User: The site I want to bind is chemically mixed: a greasy patch of leucine, valine and alanine, ringed by charged residues of both signs. A binder has to cover the first without leaving the second unpaired. The target is a bacterial phosphonate ABC transporter substrate-binding protein, and the binder is an 81-residue minibinder.
Target sequence: MKSWLSLAIWFFILQGFLACRGAHDGARVLRVGFVPSENVQQVAQNAQPIVTILQEKLNLEVQPFVATDYTGVIEALRANKLDIAFLTPASYVLANREANVKVVLKSQRRGMPYYYAAIITRADSGIRGLEDLRNKTFAFGDPLSTSGHVFPRKMFKEKGIDPVKDFKNVIYSGGHDATVLAVLNRKVDAGATFANSREGREGAWMQYLKDPEEQKKIRPIAYSEPIPADNLVVNANLDAALAKKIEQVFLELSVDPEGRRMLRDLYKIDGFVAATDKDYETVREAFAVAGINLKQALKRKKS
Starting binder sequence: MSEEEEEELESLLKYMELQLKRFFINVEERFEEFEEEIESNGGLSEEERKEIIKNFVRDIVMLMKNFFEAIMTLIEKARES

Predicted structure:
């Protein structure tokens, strides 16, 4: 009787020890988070070349984590389940508050480390400015989208426009592609999305609509101030030498002909520059002006 | 100079080198785009040609500005460390 009980106890102890070793051995794997700013399957497909490059350059196994919503990456960072993550400006501000992360790089498009929110409508709608949106239908993207919600809310607040009170109806389309299609197909009168210039030359409607005749049916009527670009964060606990190697991989990728082609084709960027937390103060200000509580933003997703 | 200080200097110089290379690549690519835009035979009005030139100049100025800002951000990060 006693010998069997002792063996059982040691067996459970060994199983616990092996489980701890398995978890500790997982630290030799680089875990990379991705925020789903568009269709999740597309984000996962676009992540694979990044995974491959990191595995090759770092000589490490790399495992992607593609969240199903914007808050999932932040929760994984808070739980120390990710080593690095690609974040949007809004998700970075949340992650910086809720998790132990440092921003290290921000992306550039045509050398520009910022972009804009744009309010778009049909060109034939007669809508020419934000005041014309009263009693109109409107689409935001995801509630935590930087350009698809947070900055547009700031823009409306600054004009004394309350979307809940002043619009006929408000929907949340879930993504930039969905917002563009909703406006094009007249499912809403206007919507919020991104632009890469203020001159109407580049934006979501040109990226997601391939037919130039469809592109001409969309008109931007307002732009935000500059929004600092999407970024790369590291867990503050990540080995400093490894963090520097990761940064170097992306900086060198930005000058390599094949790397530049991949960045342009999959992510519409041309490289990376150093970033600091100070770069994202305009995003914190946008949350505050819009009246979006950062702690409540995470709790909404639980339902 | 300590070993740690030498490594920091090498990292800063490498960053500057890569940003400079990327700047020249971006300028070269933008110029190639400009050449294609301006060589659109028989399809350009004077207004369209003027707009293409204006956009090219604006884009080059922005590349210069953002390269300068990348270097200034590096200096800021170095002061914080």
């Amino acid at each position: 009787m006693k010998s069997w009980l002792s063996l059982a106890i040691w067996f459970f102890i060994l199983q616990g020890f092996l489980a701890c070793r398995g978890a500790h051995d997982g630290a030799r794997v680089l875990r990379v988070g991705f925020v789903p700013s568009e269709n999740v399957q597309q984000v996962a497909q676009n992540a694979q070349p990044i995974v491959t490059i990191l595995q090759e350059k770092l000589n490490l196994e790399v495992q992607p984590f593609v969240a199903t919503d914007y808050t999932g990456v932040i929760e994984a960072l808070r739980a120390n389940k990710l080593d690095i993550a690609f974040l949007t400006p809004a998700s970075y501000v949340l992650a910086n508050r809720e998790a132990n992360v440092k921003v290290v790089l921000k992306s550039q498009r045509r050398g520009m480390p910022y972009y804009y929110a744009a309010i778009i409508t049909r060109a034939d709608s007669g809508i020419r400015g934000l005041e014309d949106l009263r009693n109109k239908t409107f689409a935001f993207g995801d509630p935590l989208s930087t350009s698809g919600h947070v900055f547009p809310r700031k823009m409306f607040k600054e004009k004394g426009i309350d979307p809940v009170k002043d619009f006929k109806n408000v929907i949340y389309s879930g993504g930039h592609d969905a917002t563009v299609l909703a406006v094009l197909n007249r499912k809403v009168d206007a919507g919020a999305t991104f632009a890469n210039s203020r001159e109407g030359r580049e934006g979501a409607w040109m990226q997601y609509l391939k037919d130039p005749e469809e592109q001409k049916k969309i008109r931007p009527i307002a732009y935000s101030e500059p929004i600092p670009a999407d970024n790369l964060v590291v867990n503050a606990n990540l080995d400093a030498a490894l963090a520097k190697k990761i940064e170097q991989v992306f900086l060198e990728l930005s000058v390599d002909p094949e790397g530049r082609r991949m960045l342009r084709d999959l992510y519409k960027i041309d490289g990376f520059v150093a970033a600091t937390d100070k770069d994202y103060e305009t995003v914190r200000e946008a949350f505050a002006v819009a009246g979006i509580n950062l702690k409540q933003a995470l709790k909404r997703k639980k339902s | 100079m300590s070993e740690e200080e030498e490594e920091e200097l090498e990292s800063l110089l490498k960053y500057m080198e890569l940003q400079l290379k990327r700047f020249f690549i971006n300028v070269e690519e933008r110029f190639e785009e400009f050449e294609e835009e301006i060589e659109s035979n028989g399809g350009l009005s004077e207004e369209e040609r003027k707009e293409i030139i204006k956009n090219f100049v604006r884009d080059i100025v922005m590349l210069m500005k953002n390269f300068f800002e990348a270097i200034m951000t590096l200096i800021e990060k170095a002061r914080e460390s």
What should I know before asking about changes?

Expert: Everything here, structures and outcomes alike, is a model's prediction; nothing was measured. Two binder helices face the target. Helix 1 carries the positions from Glu8 to Glu33 and helix 2 those from Asn55 to Lys77. On the target, Leu251, Val255, Val273 and Ala274 are greasy; Arg110, Arg260, Glu247, Glu252 and Asp270 are charged. Each candidate is compared with the working design, at first the starting one.

User: Evaluate valine in place of Tyr15 on helix 1, with valine in place of Met62 on helix 2: better binder, worse binder or equivalent?

Expert: Equivalent, by prediction, so the working design stays. Tyr15 packs on target Leu251, Val273 and Ala274 and hydrogen-bonds to the backbone of Ala274; Val15 keeps only Leu251. Met62 has just a faint contact with target Tyr114, while Val62 packs on Met112. Perhaps that small greasy gain offsets some of the loss.

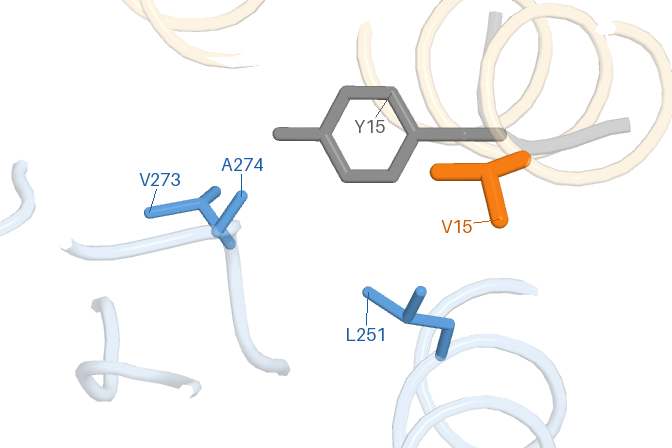
Valine in place of Tyr15, with the old side chain in gray, the new one in orange and target Leu251, Val273 and Ala274 in blue. In every panel, a dashed line is a polar contact in that particular model; the text counts only contacts that most of the models share.

User: Is a candidate with glutamate in place of Ile25 and glutamine in place of Glu33, both on helix 1, expected to keep, gain or lose binding?

Expert: It is likely to lose binding, and by a wide margin; the working design stays. Ile25 packs on target Val255 and Arg260, and Glu33 forms a salt bridge with target Arg110. Neither replacement is placed with confidence. A plausible reason is that a charged side chain suits Val255 poorly and neutral glutamine cannot pair with Arg110's charge, but the two effects can't be separated here.

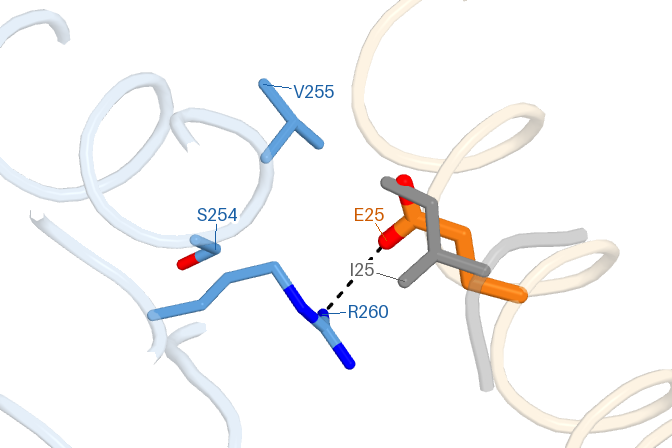
Glutamate in place of Ile25, near target Ser254, Val255 and Arg260.

User: On helix 2, is leucine in place of Asn55, together with leucine in place of Met62, a gain or a loss in your view?

Expert: Seemingly neither; the prediction is a wash, and the working design is kept. Asn55 packs on target Arg201, and Leu55 has no steady contact. Leu62, like Met62, only grazes the target, now at Met112. Both positions probably lie at the margin of the interface, where little is at stake.

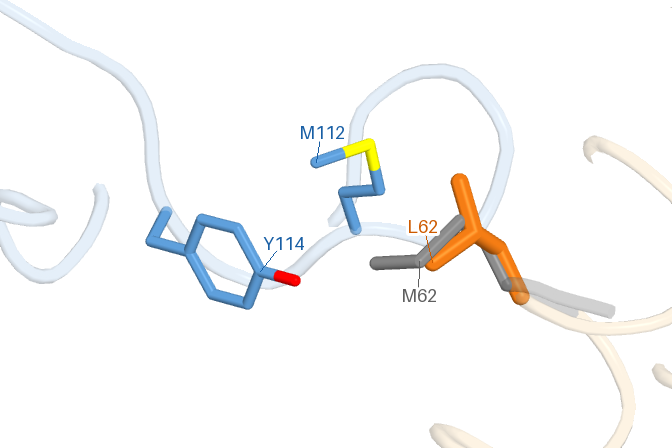
Leucine in place of Met62, near target Met112 and Tyr114.

User: Gain, loss or no change from aspartate in place of Lys14 and methionine in place of Tyr15, neighbours on helix 1?

Expert: No change is predicted, and the working design stands. Lys14 has only slight contact with target Gln248 and Glu252, and Asp14 has no steady one. Met15 still packs on Leu251 but gives up Val273, Ala274 and the hydrogen bond. As with valine, losing the tyrosine's contacts costs little in the model, which suggests that its ring is not essential.

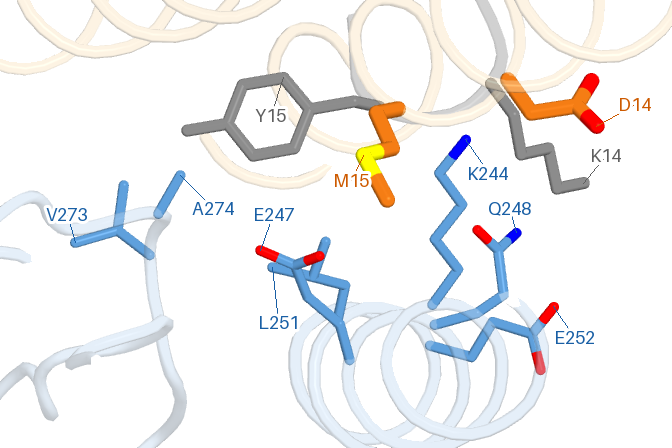
Methionine in place of Tyr15 and aspartate in place of Lys14, near target Lys244, Glu247, Gln248, Leu251, Glu252, Val273 and Ala274.

User: Classify valine in place of Glu33 on helix 1, with leucine in place of Lys77 near the end of helix 2: affinity-enhancing, affinity-reducing or neutral?

Expert: Affinity-reducing, by a large predicted margin, so the working design stays. Val33 still packs on target Arg110 but cannot form a salt bridge with it. Lys77 packs on target Thr276, while Leu77 finds no steady contact, and the whole pose shifts. The lost charge pairing at Arg110 is a likely contributor, though leucine's share is unknown.

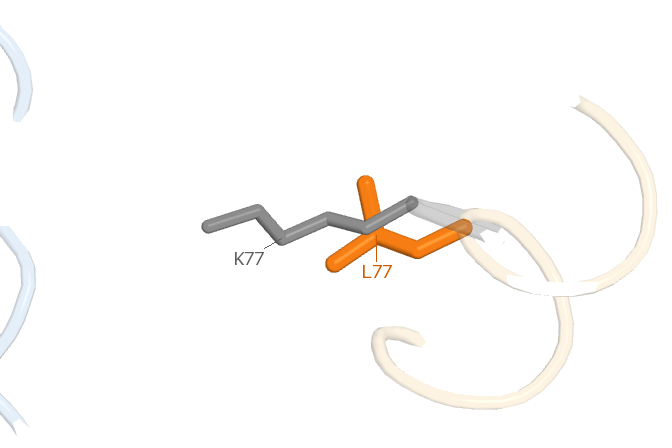
Leucine in place of Lys77, with the old binder laid onto the new pose; no target residue is close enough to be drawn.

User: Now glutamine in place of Ile25, glutamine in place of Asn26 and, on helix 2, isoleucine in place of Asn66. Better binder, worse binder or equivalent?

Expert: A far worse binder, the model predicts; the working design is unchanged. Gln25 keeps Val255 and hydrogen-bonds to its backbone, but loses Arg260. Asn26 hydrogen-bonds to target Arg260 and Asp270; Gln26 makes only faint contacts. Asn66 hydrogen-bonds to the backbone of target Gly111, which isoleucine's greasy side chain cannot do, though it still packs on Met112 and Pro113. Lost polar pairing may explain the drop, but no single change can be blamed.

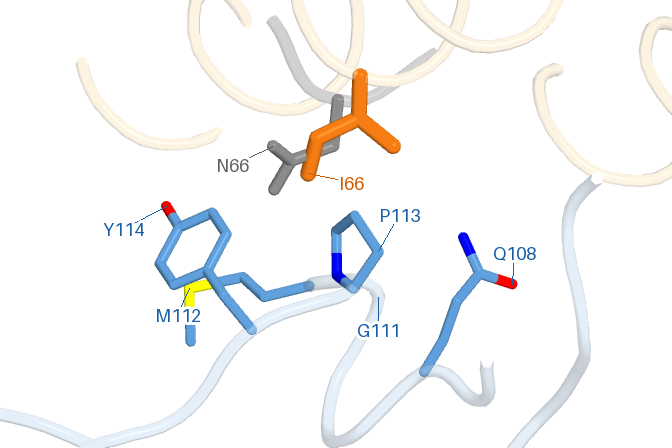
Isoleucine in place of Asn66, near target Gln108, Gly111, Met112, Pro113 and Tyr114.

User: Is glutamine in place of Arg22 on helix 1, with asparagine in place of Met62 on helix 2, expected to keep, gain or lose binding?

Expert: It is likely to gain binding, and it becomes the working design. Arg22 has a salt bridge with target Asp270 and a hydrogen bond to Gln108. Gln22 gives up the salt bridge, keeps Gln108 and adds a hydrogen bond to the backbone of Phe272. Residue 62 barely meets Tyr114 either way. Glutamine's uncharged, polar end may suit this spot better, though the pair was only judged together.

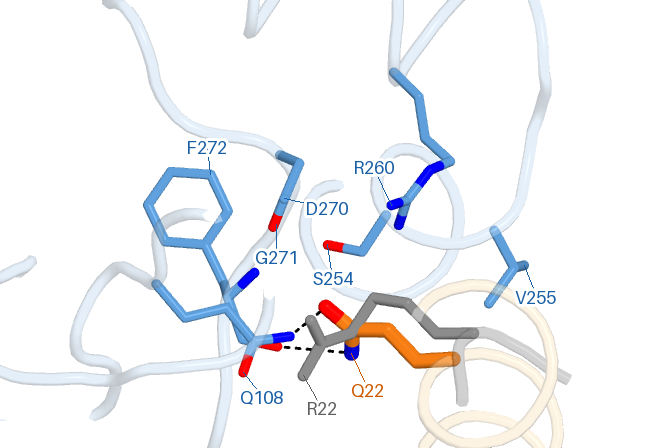
Glutamine in place of Arg22, near target Gln108, Ser254, Val255, Arg260, Asp270, Gly271 and Phe272.

User: From there, would valine in place of Leu18 on helix 1 and phenylalanine in place of Arg58 on helix 2 be a gain or a loss?

Expert: Seemingly neither, so the working design holds. Leu18 packs on target Leu251 and Glu252; the smaller Val18 keeps Leu251 alone. Arg58's salt bridge with target Glu199 becomes simple packing by Phe58. Meanwhile binder Lys14 gains a salt bridge with Glu252, which may compensate in the prediction.

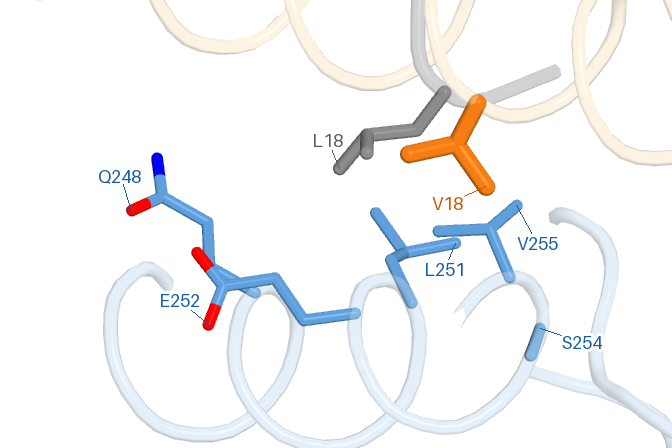
Valine in place of Leu18, near target Gln248, Leu251, Glu252, Ser254 and Val255.

User: Gain, loss or no change from glutamate in place of Lys21 and aspartate in place of Glu33, both on helix 1?

Expert: No change, as modelled, and the working design stays. Residue 21 packs on target Val255 before and after, despite its reversed charge. Asp33 keeps the salt bridge with Arg110. Aspartate is shorter but carries the same negative charge, which is probably what matters there.

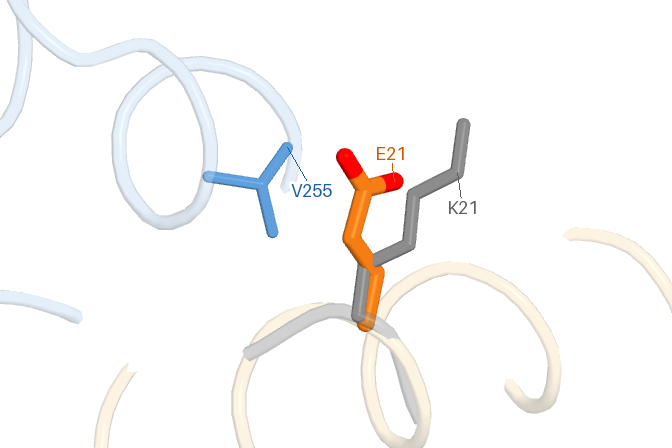
Glutamate in place of Lys21, near target Val255.

User: Classify arginine in place of Glu8 and isoleucine in place of Leu18, both on helix 1: enhancing, reducing or neutral for affinity?

Expert: Neutral, by prediction; the working design remains. Glu8 only brushes target Lys244, and Arg8 has no steady contact. Ile18 packs on Leu251 and Glu252 just as Leu18 does, as expected from two greasy side chains of equal size.

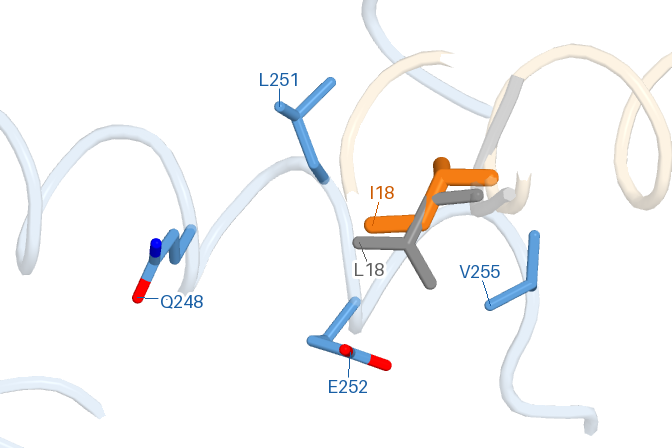
Isoleucine in place of Leu18, near target Gln248, Leu251, Glu252 and Val255.

User: Three changes on helix 1: arginine in place of Leu18, leucine in place of Lys21 and methionine in place of Ile25. Better binder, worse binder or equivalent?

Expert: A worse binder, according to the model, so the working design is kept. Yet the contacts look healthy: Arg18 keeps Leu251 and Glu252 and adds a salt bridge with Glu252, Leu21 still packs on Val255, and Met25 still packs on Val255 and Arg260. They don't explain the result.

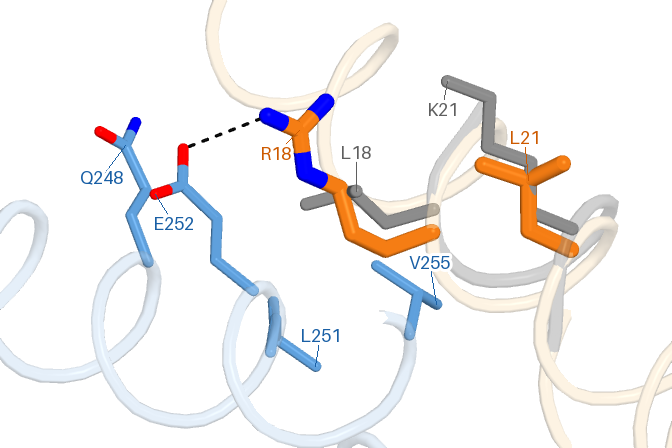
Arginine in place of Leu18 and leucine in place of Lys21, near target Gln248, Leu251, Glu252 and Val255.

User: Is threonine in place of Gln22, with glutamine in place of Ile25 and serine in place of Lys77, expected to keep, gain or lose binding?

Expert: It is likely to lose binding heavily, and the working design stays. Thr22 has none of Gln22's hydrogen bonds to Gln108 and the Phe272 backbone, only faint contacts. Gln25 still packs on Val255 and Arg260, while Ser77 scarcely meets Thr276. Threonine and serine are probably too short to replace the longer side chains, but the three changes came together.

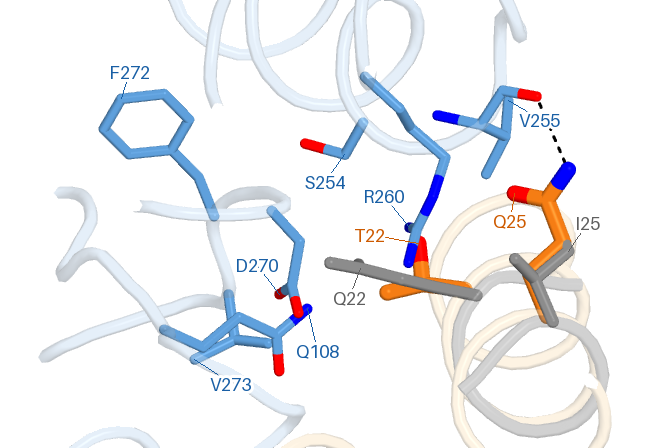
Threonine in place of Gln22 and glutamine in place of Ile25, near target Gln108, Ser254, Val255, Arg260, Asp270, Phe272 and Val273.

User: Would valine in place of Gln22, isoleucine in place of Arg58 and valine in place of Thr73, the last two on helix 2, be a gain or a loss?

Expert: Seemingly a loss, and a large one, so the working design stands. Val22 packs on target Ser254 and Val255 but cannot hydrogen-bond through its side chain. Ile58 loses the salt bridge with Glu199 and has no steady contact. Val73 moves from Ala274 and Ala275 to Thr276. Missing polar partners are a reasonable suspect, with the blame undivided.

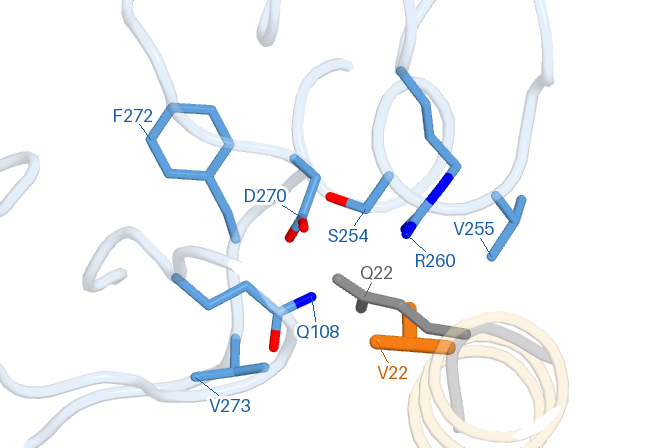
Valine in place of Gln22, near target Gln108, Ser254, Val255, Arg260, Asp270, Phe272 and Val273.

User: Gain, loss or no change from serine in place of Tyr15, isoleucine in place of Asn26 and arginine in place of Lys77?

Expert: A gain is predicted, and this candidate becomes the working design. Tyr15's contacts with Lys244, Glu247 and Leu251 give way to a hydrogen bond from Ser15 to Gln248. Ile26 still packs on Gly111 but loses its hydrogen bond to Arg260. Arg77 forms a salt bridge with Glu247 and hydrogen-bonds to the backbone of Val104, where Lys77 only packed on Thr276. Arginine's larger, charged end may help, but the credit belongs to the trio.

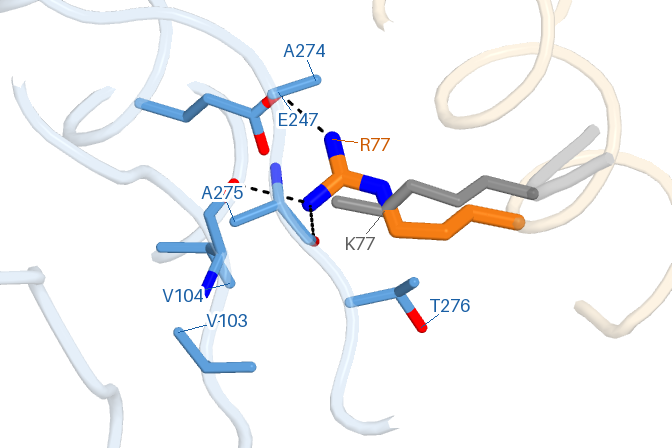
Arginine in place of Lys77, near target Val103, Val104, Glu247, Ala274, Ala275 and Thr276.

User: Which design is best overall?

Expert: The one just described, predicted to be far better than the start, with a confidently modelled interface. It carries Ser15, Gln22, Ile26, Asn62 and Arg77.
Final binder sequence: MSEEEEEELESLLKSMELQLKQFFIIVEERFEEFEEEIESNGGLSEEERKEIIKNFVRDIVNLMKNFFEAIMTLIERARES

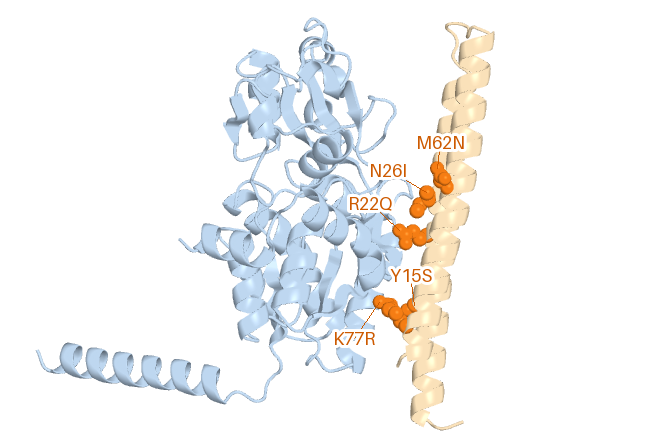
The whole final complex, with the target in pale blue, the binder in pale orange and the side chains that differ from the start as orange spheres.

User: So what does this target want from a binder?

Expert: The predictions favor a greasy core on helix 1 with well-matched polar groups around it. At 18, leucine, isoleucine and valine all serve against Leu251; arginine appeared only in a worse trio. At 25, keep isoleucine over Val255 and Arg260: glutamate, glutamine and methionine all came in losing combinations, though never alone.

Position 33 wants an acid for Arg110. Aspartate is tolerated, whereas glutamine and valine each featured in a large loss. Position 22 favors glutamine, which reaches Gln108 and the Phe272 backbone; avoid short or greasy substitutes there. On helix 2, Asn66 is worth keeping for the Gly111 backbone, and arginine at 77 looks promising beside Glu247. These readings stay tentative, since the changes came in groups.

Position 15 is forgiving, and 62 matters little. Above all, avoid removing a charged or hydrogen-bonding partner merely to add grease, and don't judge by contacts alone: the arginine at 18 gained a salt bridge in a candidate still predicted to be worse.